# Side-chain changes in a minibinder for a PemK/MazF family toxin

The target is a type II toxin-antitoxin system PemK/MazF family toxin from Candidatus Nitrosotenuis sp. DW1.

Target sequence: MKKRVPKFEIRFEPGTIVHVSGGKFPGQEEQDHFYLIISEYSKIPANDTFICLPITSWESDDPFMIKINYNDLERGNLRKPSQVICDNIFTFLKEDVDSEKDKVTPIFYSKVTKLLKEKILKI

Starting binder sequence: QRRFVFMSLSILVEIIQEIRKSGKITKENAKKIVKKVAKKNGIDFTDDLIDEFADFILSLLSQ

In silico complex, binder last:
């Protein structure tokens, strides 16, 4: 039922939500270990990492958090209210991912990139 | 240690500001600036991560 099988089939494309194995990472609290991928998947086989944003079930009105609603998911696999934390940037090894959980819709992903551009580019 | 990296968005903002100030929006210049700014902030990226961050930043700037 909650079985997540790590597969070499995970493409690590932008908008993919993945579960990272539950090791204790420095500076991380005990939370859901879900992350939204924002990097392109590797065009070069030697790239063993990806760039992502954390997903939390914490309640917050922080302007860098974007709420994920059920209709923002291709599969509807997040059962708790969830938020993407857009100002905390992580990288992980692809080998530390144990499952692909979901993908966000292209429209939702555009909200994430729009927020990043607005805060980063400060037009 | 090299299993993960955390960085705040402010470091990414600094990188992008330097790229825009240079006037050269190319992969090579972006990689140079990513390495420089990360190192200034105590982050020693592998060449692989420098490449990934440069691609990510250029994708943001191209849209």
């Amino acid at each position: 039922m909650k079985k997540r099988v790590p597969k070499f089939e995970i493409r690590f494309e932008p908008g993919t939500i993945v579960h990272v194995s539950g090791g204790k990472f420095p500076g991380q609290e005990e939370q859901d270990h879900f992350y939204l991928i924002i990097s392109e998947y590797s065009k070069i086989p030697a790239n063993d990492t990806f760039i992502c944003l954390p997903i939390t079930s914490w309640e917050s009105d922080d302007p860098f958090m974007i709420k994920i609603n059920y209709n923002d998911l291709e599969r509807g696999n997040l059962r708790k209210p969830s938020q993407v934390i857009c100002d905390n940037i992580f990288t992980f090894l692809k080998e530390d991912v144990d499952s692909e959980k979901d993908k966000v819709t292209p429209i939702f992903y555009s909200k994430v990139t729009k927020l990043l551009k607005e805060k980063i580019l400060k037009i | 240690q090299r299993r993960f990296v955390f960085m705040s968005l402010s470091i990414l903002v600094e990188i992008i500001q330097e790229i825009r100030k240079s006037g050269k929006i190319t992969k090579e210049n972006a990689k140079k600036i990513v390495k420089k700014v990360a190192k200034k902030n105590g982050i020693d990226f592998t060449d692989d991560l420098i490449d990934e961050f440069a691609d990510f930043i250029l994708s943001l700037l191209s849209q």

Every structure here, and every gain, loss or tie, is a computational estimate rather than a measurement.

## The strand and the helical contacts

Trial 1 combines F4L in the binder's strand with D48Q in its third helix, and predicted affinity decreases. Binder F4 lies against the target's F90 and F92, while binder D48 only grazes target A46, N47 and D48. The variant cannot be placed reliably, so neither change can be singled out.

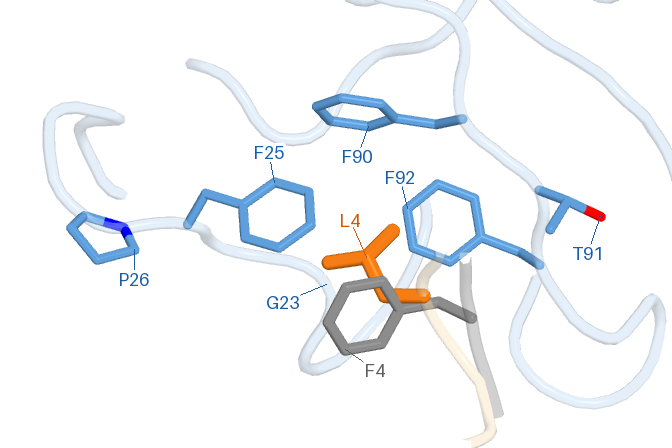
F4L near target F25, F90 and F92, with the old side chain gray, the new one orange and target residues blue. Only one of the repeated predictions is pictured each time, with dashes for its possible hydrogen bonds; only those that persist from model to model count as bonds in the text.

Trial 2 makes L12F in the binder's first helix and is inferior by the score. The ring reaches the same target residues as leucine, I89 and I120, but binder M7 loses its packing on I89. The added bulk may crowd this hydrophobic patch.

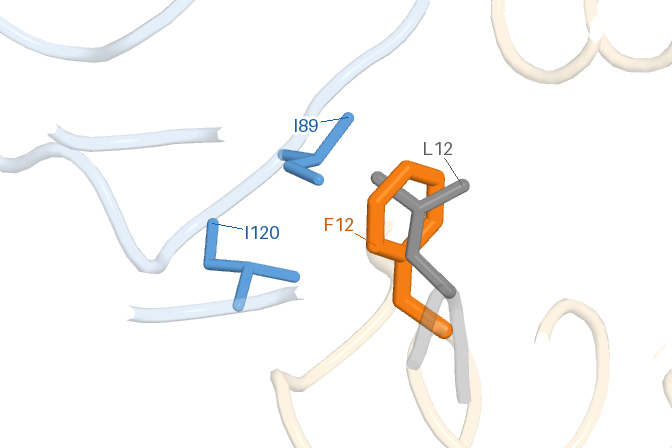
L12F with target I89 and I120.

Trial 3 pairs I16T in the first helix with E52A in the third; predicted affinity holds level, and the starting design remains the current lead. Threonine trades target I120 for I123. Alanine keeps target I51 but gives up the glutamate's packing on N47 and T49 and its hydrogen bond to T49. Nearby, binder L9 loses its backbone hydrogen bond to target D87, while L9, L12 and R20 find new packing, which may compensate.

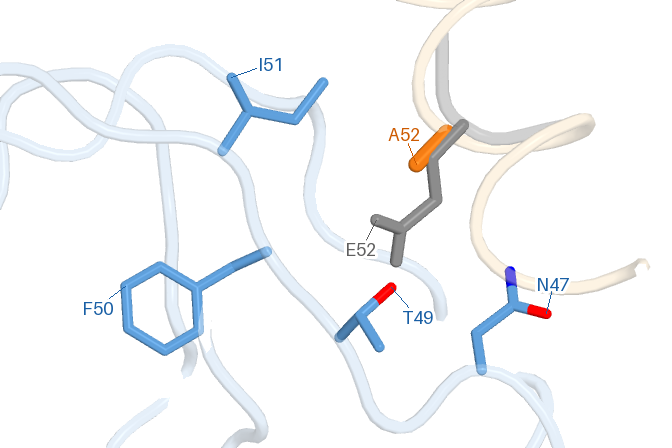
E52A with target N47, T49 and I51.

In trial 4, L60K in the third helix makes predicted affinity decrease sharply. The leucine rests against target K117, and no dependable pose emerges with lysine. A positive charge beside another lysine is a plausible cause.

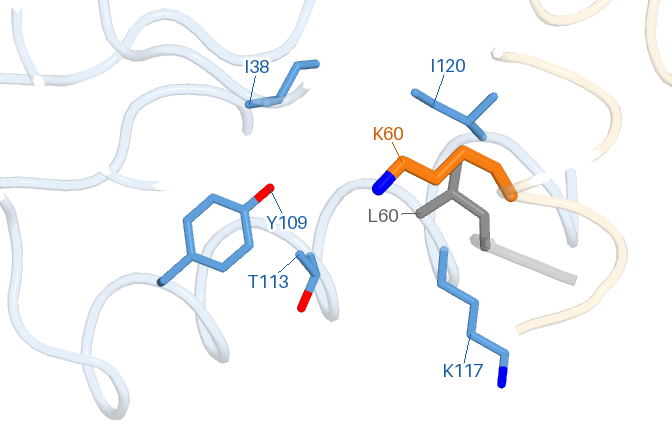
L60K with target T113, K117 and I120.

Trial 5, V5R with F53M, is inferior by the score. Binder V5 hydrogen-bonds through its backbone to target T91, and binder F53, in the third helix, covers target I51, I89 and T91. The variant's placement is uncertain, so either the new charge or the missing ring could be responsible.

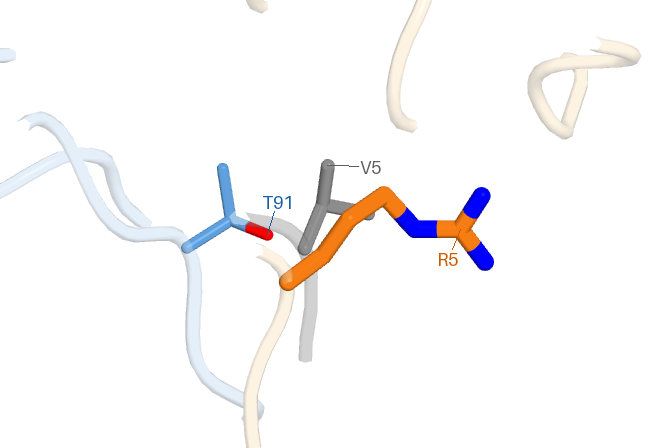
V5R with target T91.

Trial 6 introduces L49Y and F56Y in the third helix, and predicted affinity decreases steeply. Binder L49 sits on target T49 and T91, and binder F56 on target I38. The tyrosines add bulk and polar hydroxyls that these sites may not accommodate, but without a trustworthy pose their effects cannot be separated.

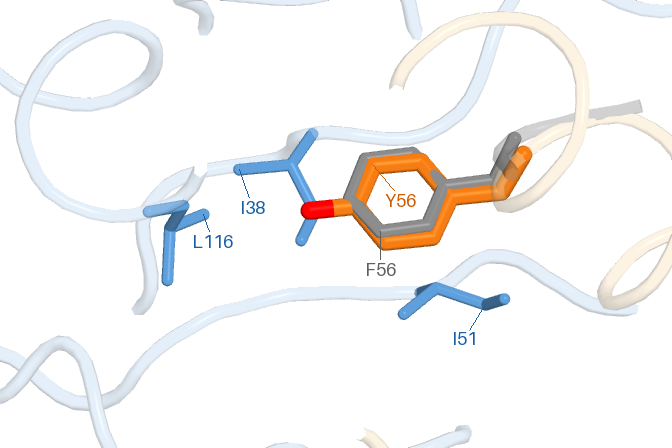
F56Y with target I38, I51 and L116.

## Along the binder's strand

With F6H in trial 7, predicted affinity increases. Histidine keeps the phenylalanine's packing on target N88 and F90, reaches F25, and forms a hydrogen bond to N88. Binder L9 also picks up target I89. A ring with polar nitrogens seems to suit a site offering both aromatic surface and an amide. This variant becomes the current lead.

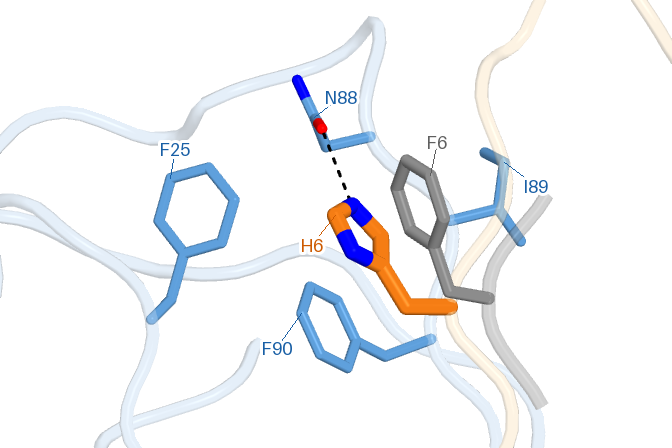
F6H with target F25, N88 and F90.

Trial 8 adds F4M and, in the first helix, Q17H, and is superior by the score. Flexible methionine takes over the phenylalanine's contacts with target F90 and F92. Histidine brushes target I123, where glutamine had no steady partner. Binder R3 gains a backbone hydrogen bond with target L93, while binder V5 loses packing on T91. The credit cannot be divided, and both changes join F6H in the current lead.

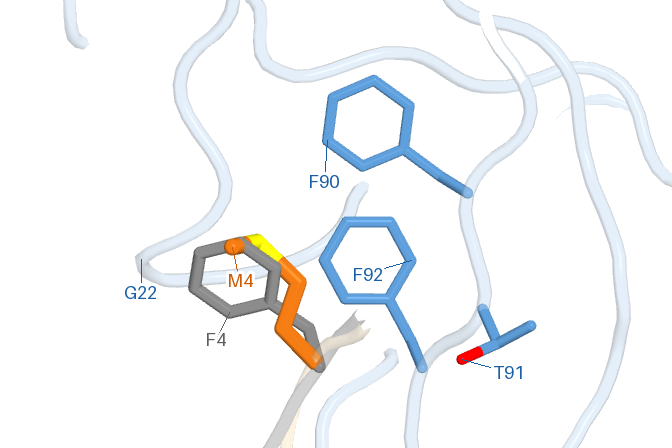
F4M with target F90, T91 and F92.

## The third helix and the N-terminal loop

Trial 9 tests L60F, and predicted affinity is essentially unchanged. Phenylalanine keeps the contact with target K117 and extends to L116 and I120. There appears to be room for a larger hydrophobic group, but no reward for it, and the current lead keeps leucine.

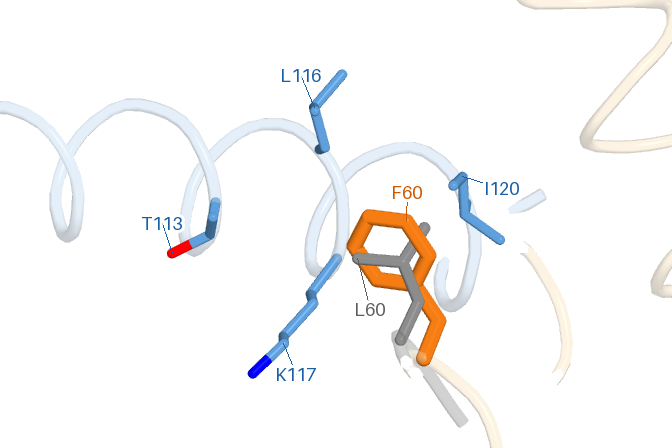
L60F with target L116, K117 and I120.

Trial 10, R3P in the binder's N-terminal loop, is far inferior by the score. Arginine forms salt bridges with target E95 and D96, and both packs against L93 and hydrogen-bonds to its backbone. Proline merely skims target T91 and F92. Lacking both a charge and a backbone NH, it probably cannot secure this end of the strand.

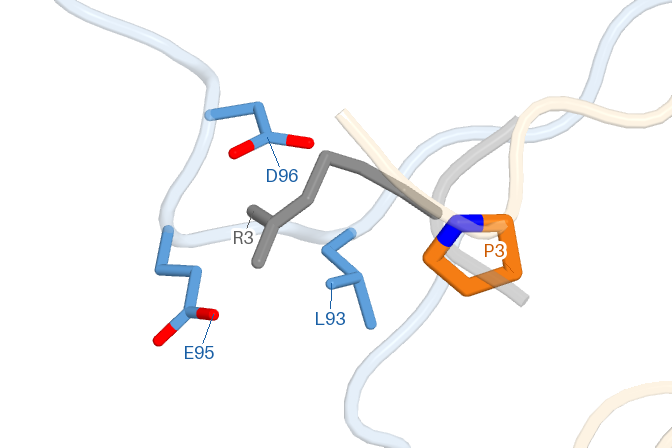
R3P with target L93, E95 and D96.

Predicted affinity decreases heavily with L60D in trial 11. Although opposite in charge to target K117, aspartate finds no steady partner where leucine packed. Binder F56 gains target S39, but R3 loses its backbone bond to target L93, L9 leaves I120 and F53 leaves I89. Taken with the lysine and phenylalanine results, this suggests that position 60 needs a nonpolar side chain.

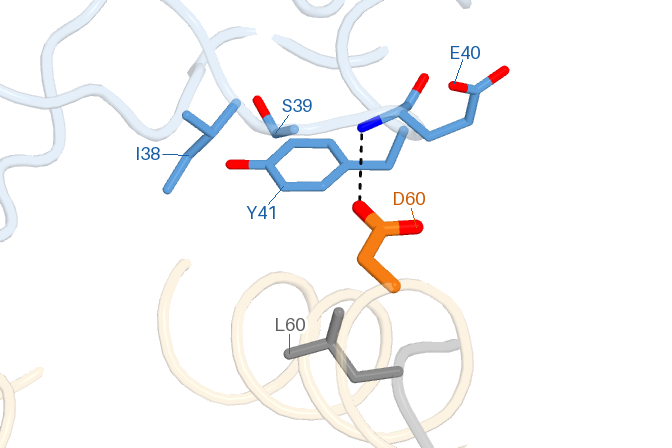
L60D with target I38, S39, E40 and Y41, the old binder laid onto the new pose.

Trial 12 makes F56T and is much inferior by the score. The ring packs on target I38 and I51, whereas threonine makes only glancing contact with these and with S39 and E40. Binder L60 and Q63 gain contacts, but L9 and R20 lose packing. Threonine is probably too short and polar to cover the isoleucines.

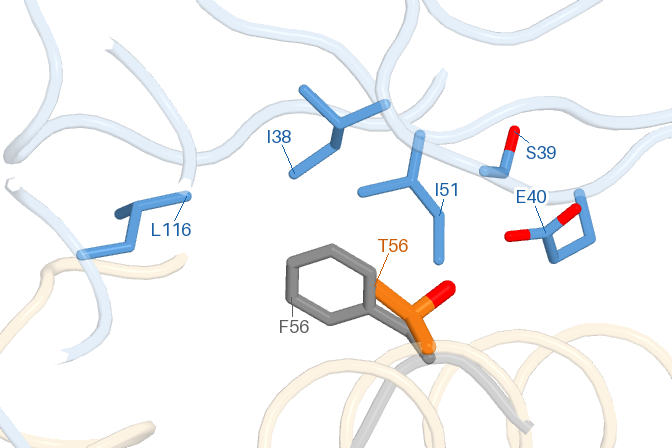
F56T with target I38, S39, E40 and I51.

## The helices and the edges of the interface

R20L in trial 13 leaves predicted affinity about where it was and is not kept. Arginine, in the first helix, packs on target L121 and hydrogen-bonds to its backbone; leucine hardly reaches it. Binder Q63 gains a hydrogen bond to target K117, while binder L9 loses I89. The arginine's contacts look dispensable or readily offset.

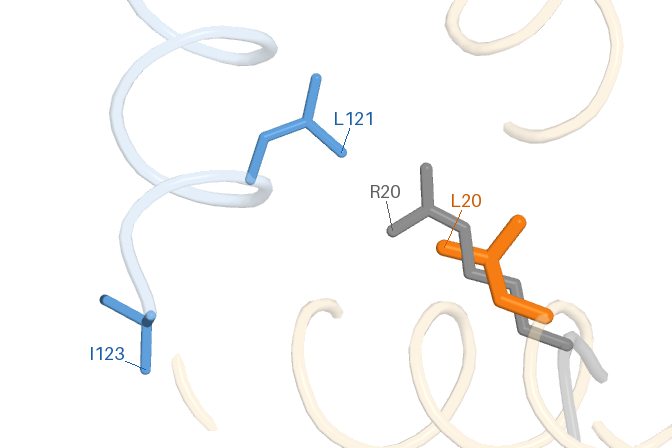
R20L with target L121 and I123.

Trial 14 combines R3N with F56Y, and predicted affinity decreases greatly. Asparagine hydrogen-bonds to target D96 but loses the salt bridges and the hold on L93. Tyrosine still covers target I38 and I51, although binder L60 comes away from K117. The lost charge fits the proline result, but F56Y also appears in trial 6, so either change may contribute.

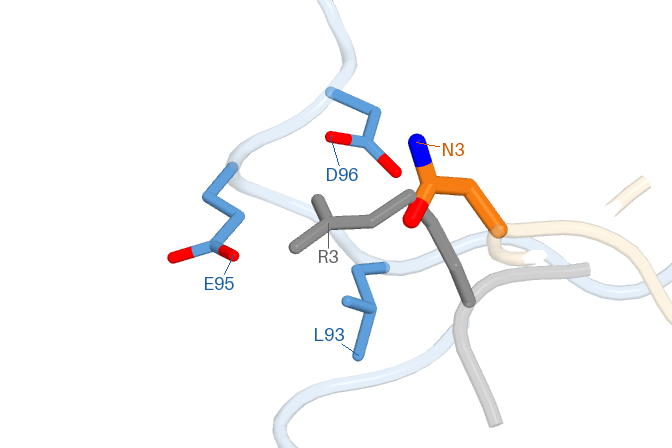
R3N with target L93, E95 and D96.

Trial 15, D48E in the third helix, is far inferior by the score. Binder D48 already lies near the target's own D48; glutamate keeps that like-charge pairing and adds packing on target N47. Binder R3 loses its backbone bond to target L93, and L9 loses I89. The longer acid may worsen repulsion, though the local contacts do not explain so large a drop.

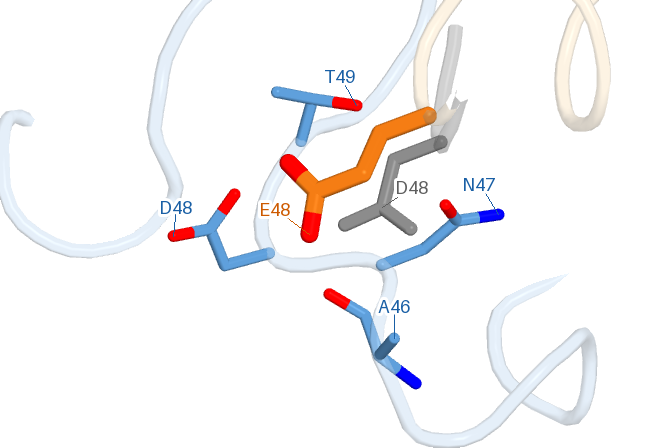
D48E with target A46, N47, D48 and T49.

In trial 16, M7V in the strand and L61V in the third helix together decrease predicted affinity. V7 preserves the methionine's backbone bond and packing with target I89, while V61 loses a faint contact with target L121. Binder I16 gains L121, but R20 loses it and L9 loses I89. The shorter side chains may fill the interface less well, though neither is tested alone.

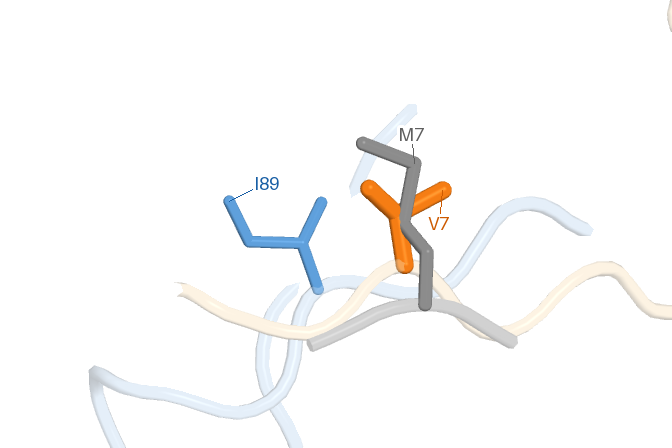
M7V with target I89.

Trial 17 pairs L49M with L61Y and is on a par with the current lead by the score. Methionine occupies the leucine's place on target T49 and T91, and tyrosine turns a faint contact with target L121 into packing. Binder I16 and L60 gain packing too, yet the extra contact brings no net benefit, and neither change is kept.

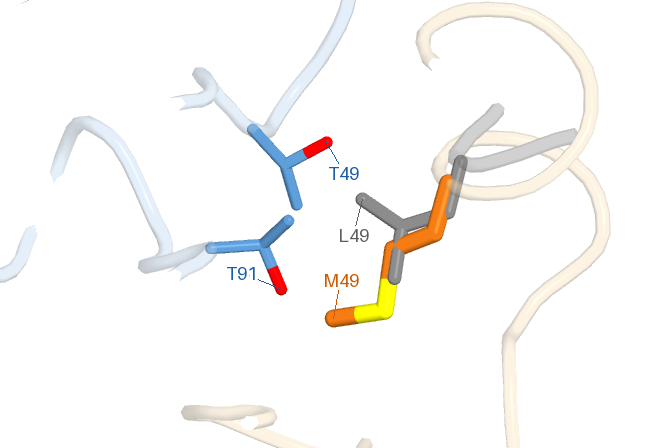
L49M with target T49 and T91.

## Beside the target's isoleucines

Trial 18 makes F56L, and predicted affinity increases. Leucine packs on target I38 and I51 just as phenylalanine does. Binder V5 regains packing on target T91, while binder L9 loses I89. The contacts alone do not explain the gain, but leucine may cover the isoleucines better than threonine and fit more easily than a ring. F56L enters the current lead.

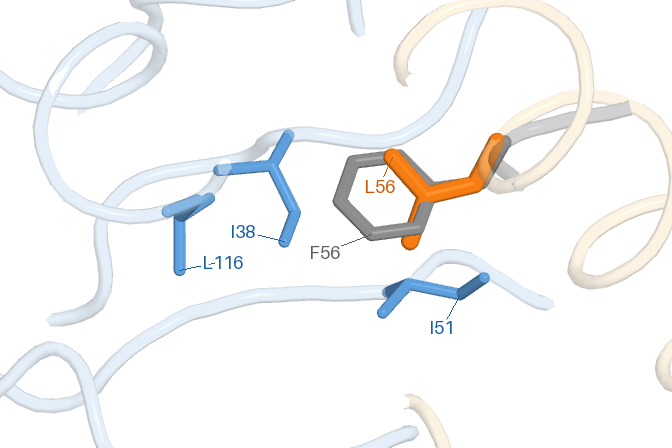
F56L with target I38, I51 and L116.

Trial 19 applies L12F to this newer background and is inferior by the score. Both side chains pack on target I89, so the ring adds no partner, and binder V5 loses its packing on T91. As in trial 2, the extra bulk seems to disturb the binder's strand, so leucine stays.

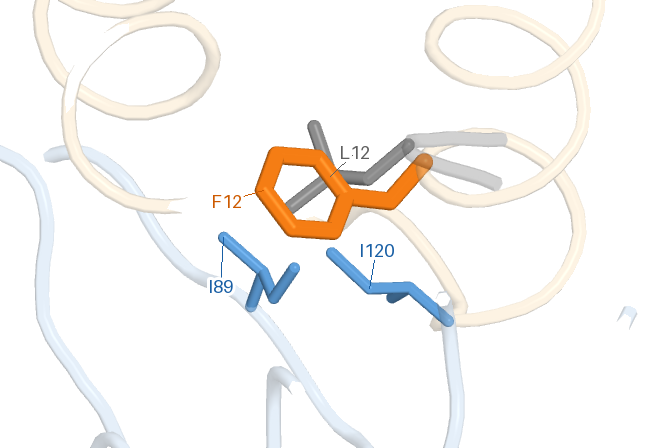
L12F with target I89 and I120.

## The complex and the target's preferences

The best design overall is that of trial 18, carrying F4M, F6H, Q17H and F56L. It is far superior to the start by the score, and its interface is predicted with confidence.

Final binder sequence: QRRMVHMSLSILVEIIHEIRKSGKITKENAKKIVKKVAKKNGIDFTDDLIDEFADLILSLLSQ

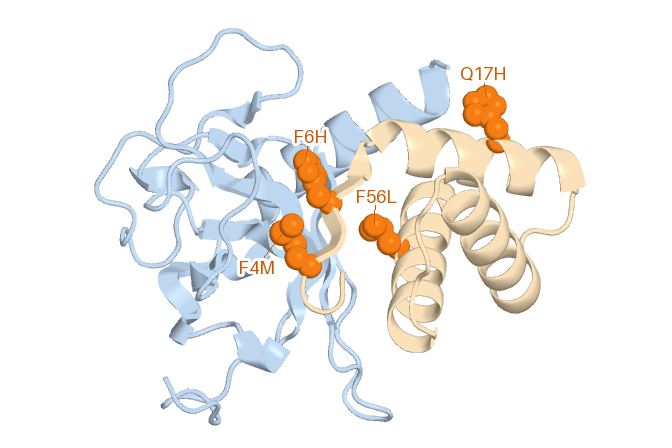
The whole final complex, with the target pale blue, the binder pale orange and the side chains that differ from the start as orange spheres.

The predictions favor a binder strand that pairs with target I89 and T91 through the backbone of M7 and V5, flanked by R3 against the acidic E95 and D96 and by L9 bonding to D87. Along that strand, they favor a polar ring, histidine, at position 6 beside target N88 and F90. Methionine suits position 4 on target F90 and F92, although its gain is shared with H17 near target I123.

The helices supply mostly hydrophobic packing, with binder L9, V13 and I16 on target I120 and binder F53 over I51, I89 and T91. The predictions favor leucine over phenylalanine at positions 12 and 56, and a nonpolar residue, leucine or phenylalanine, at 60. Positions 16, 20, 49, 52 and 61 tolerate some variation, mostly in paired changes.

The predictions argue against proline at binder position 3, either charge at 60, a small polar residue at 56 and glutamate at 48. Tyrosine at 56 and asparagine at 3 are also suspect, though neither is tested alone. Added bulk or contact does not by itself raise predicted affinity against this target.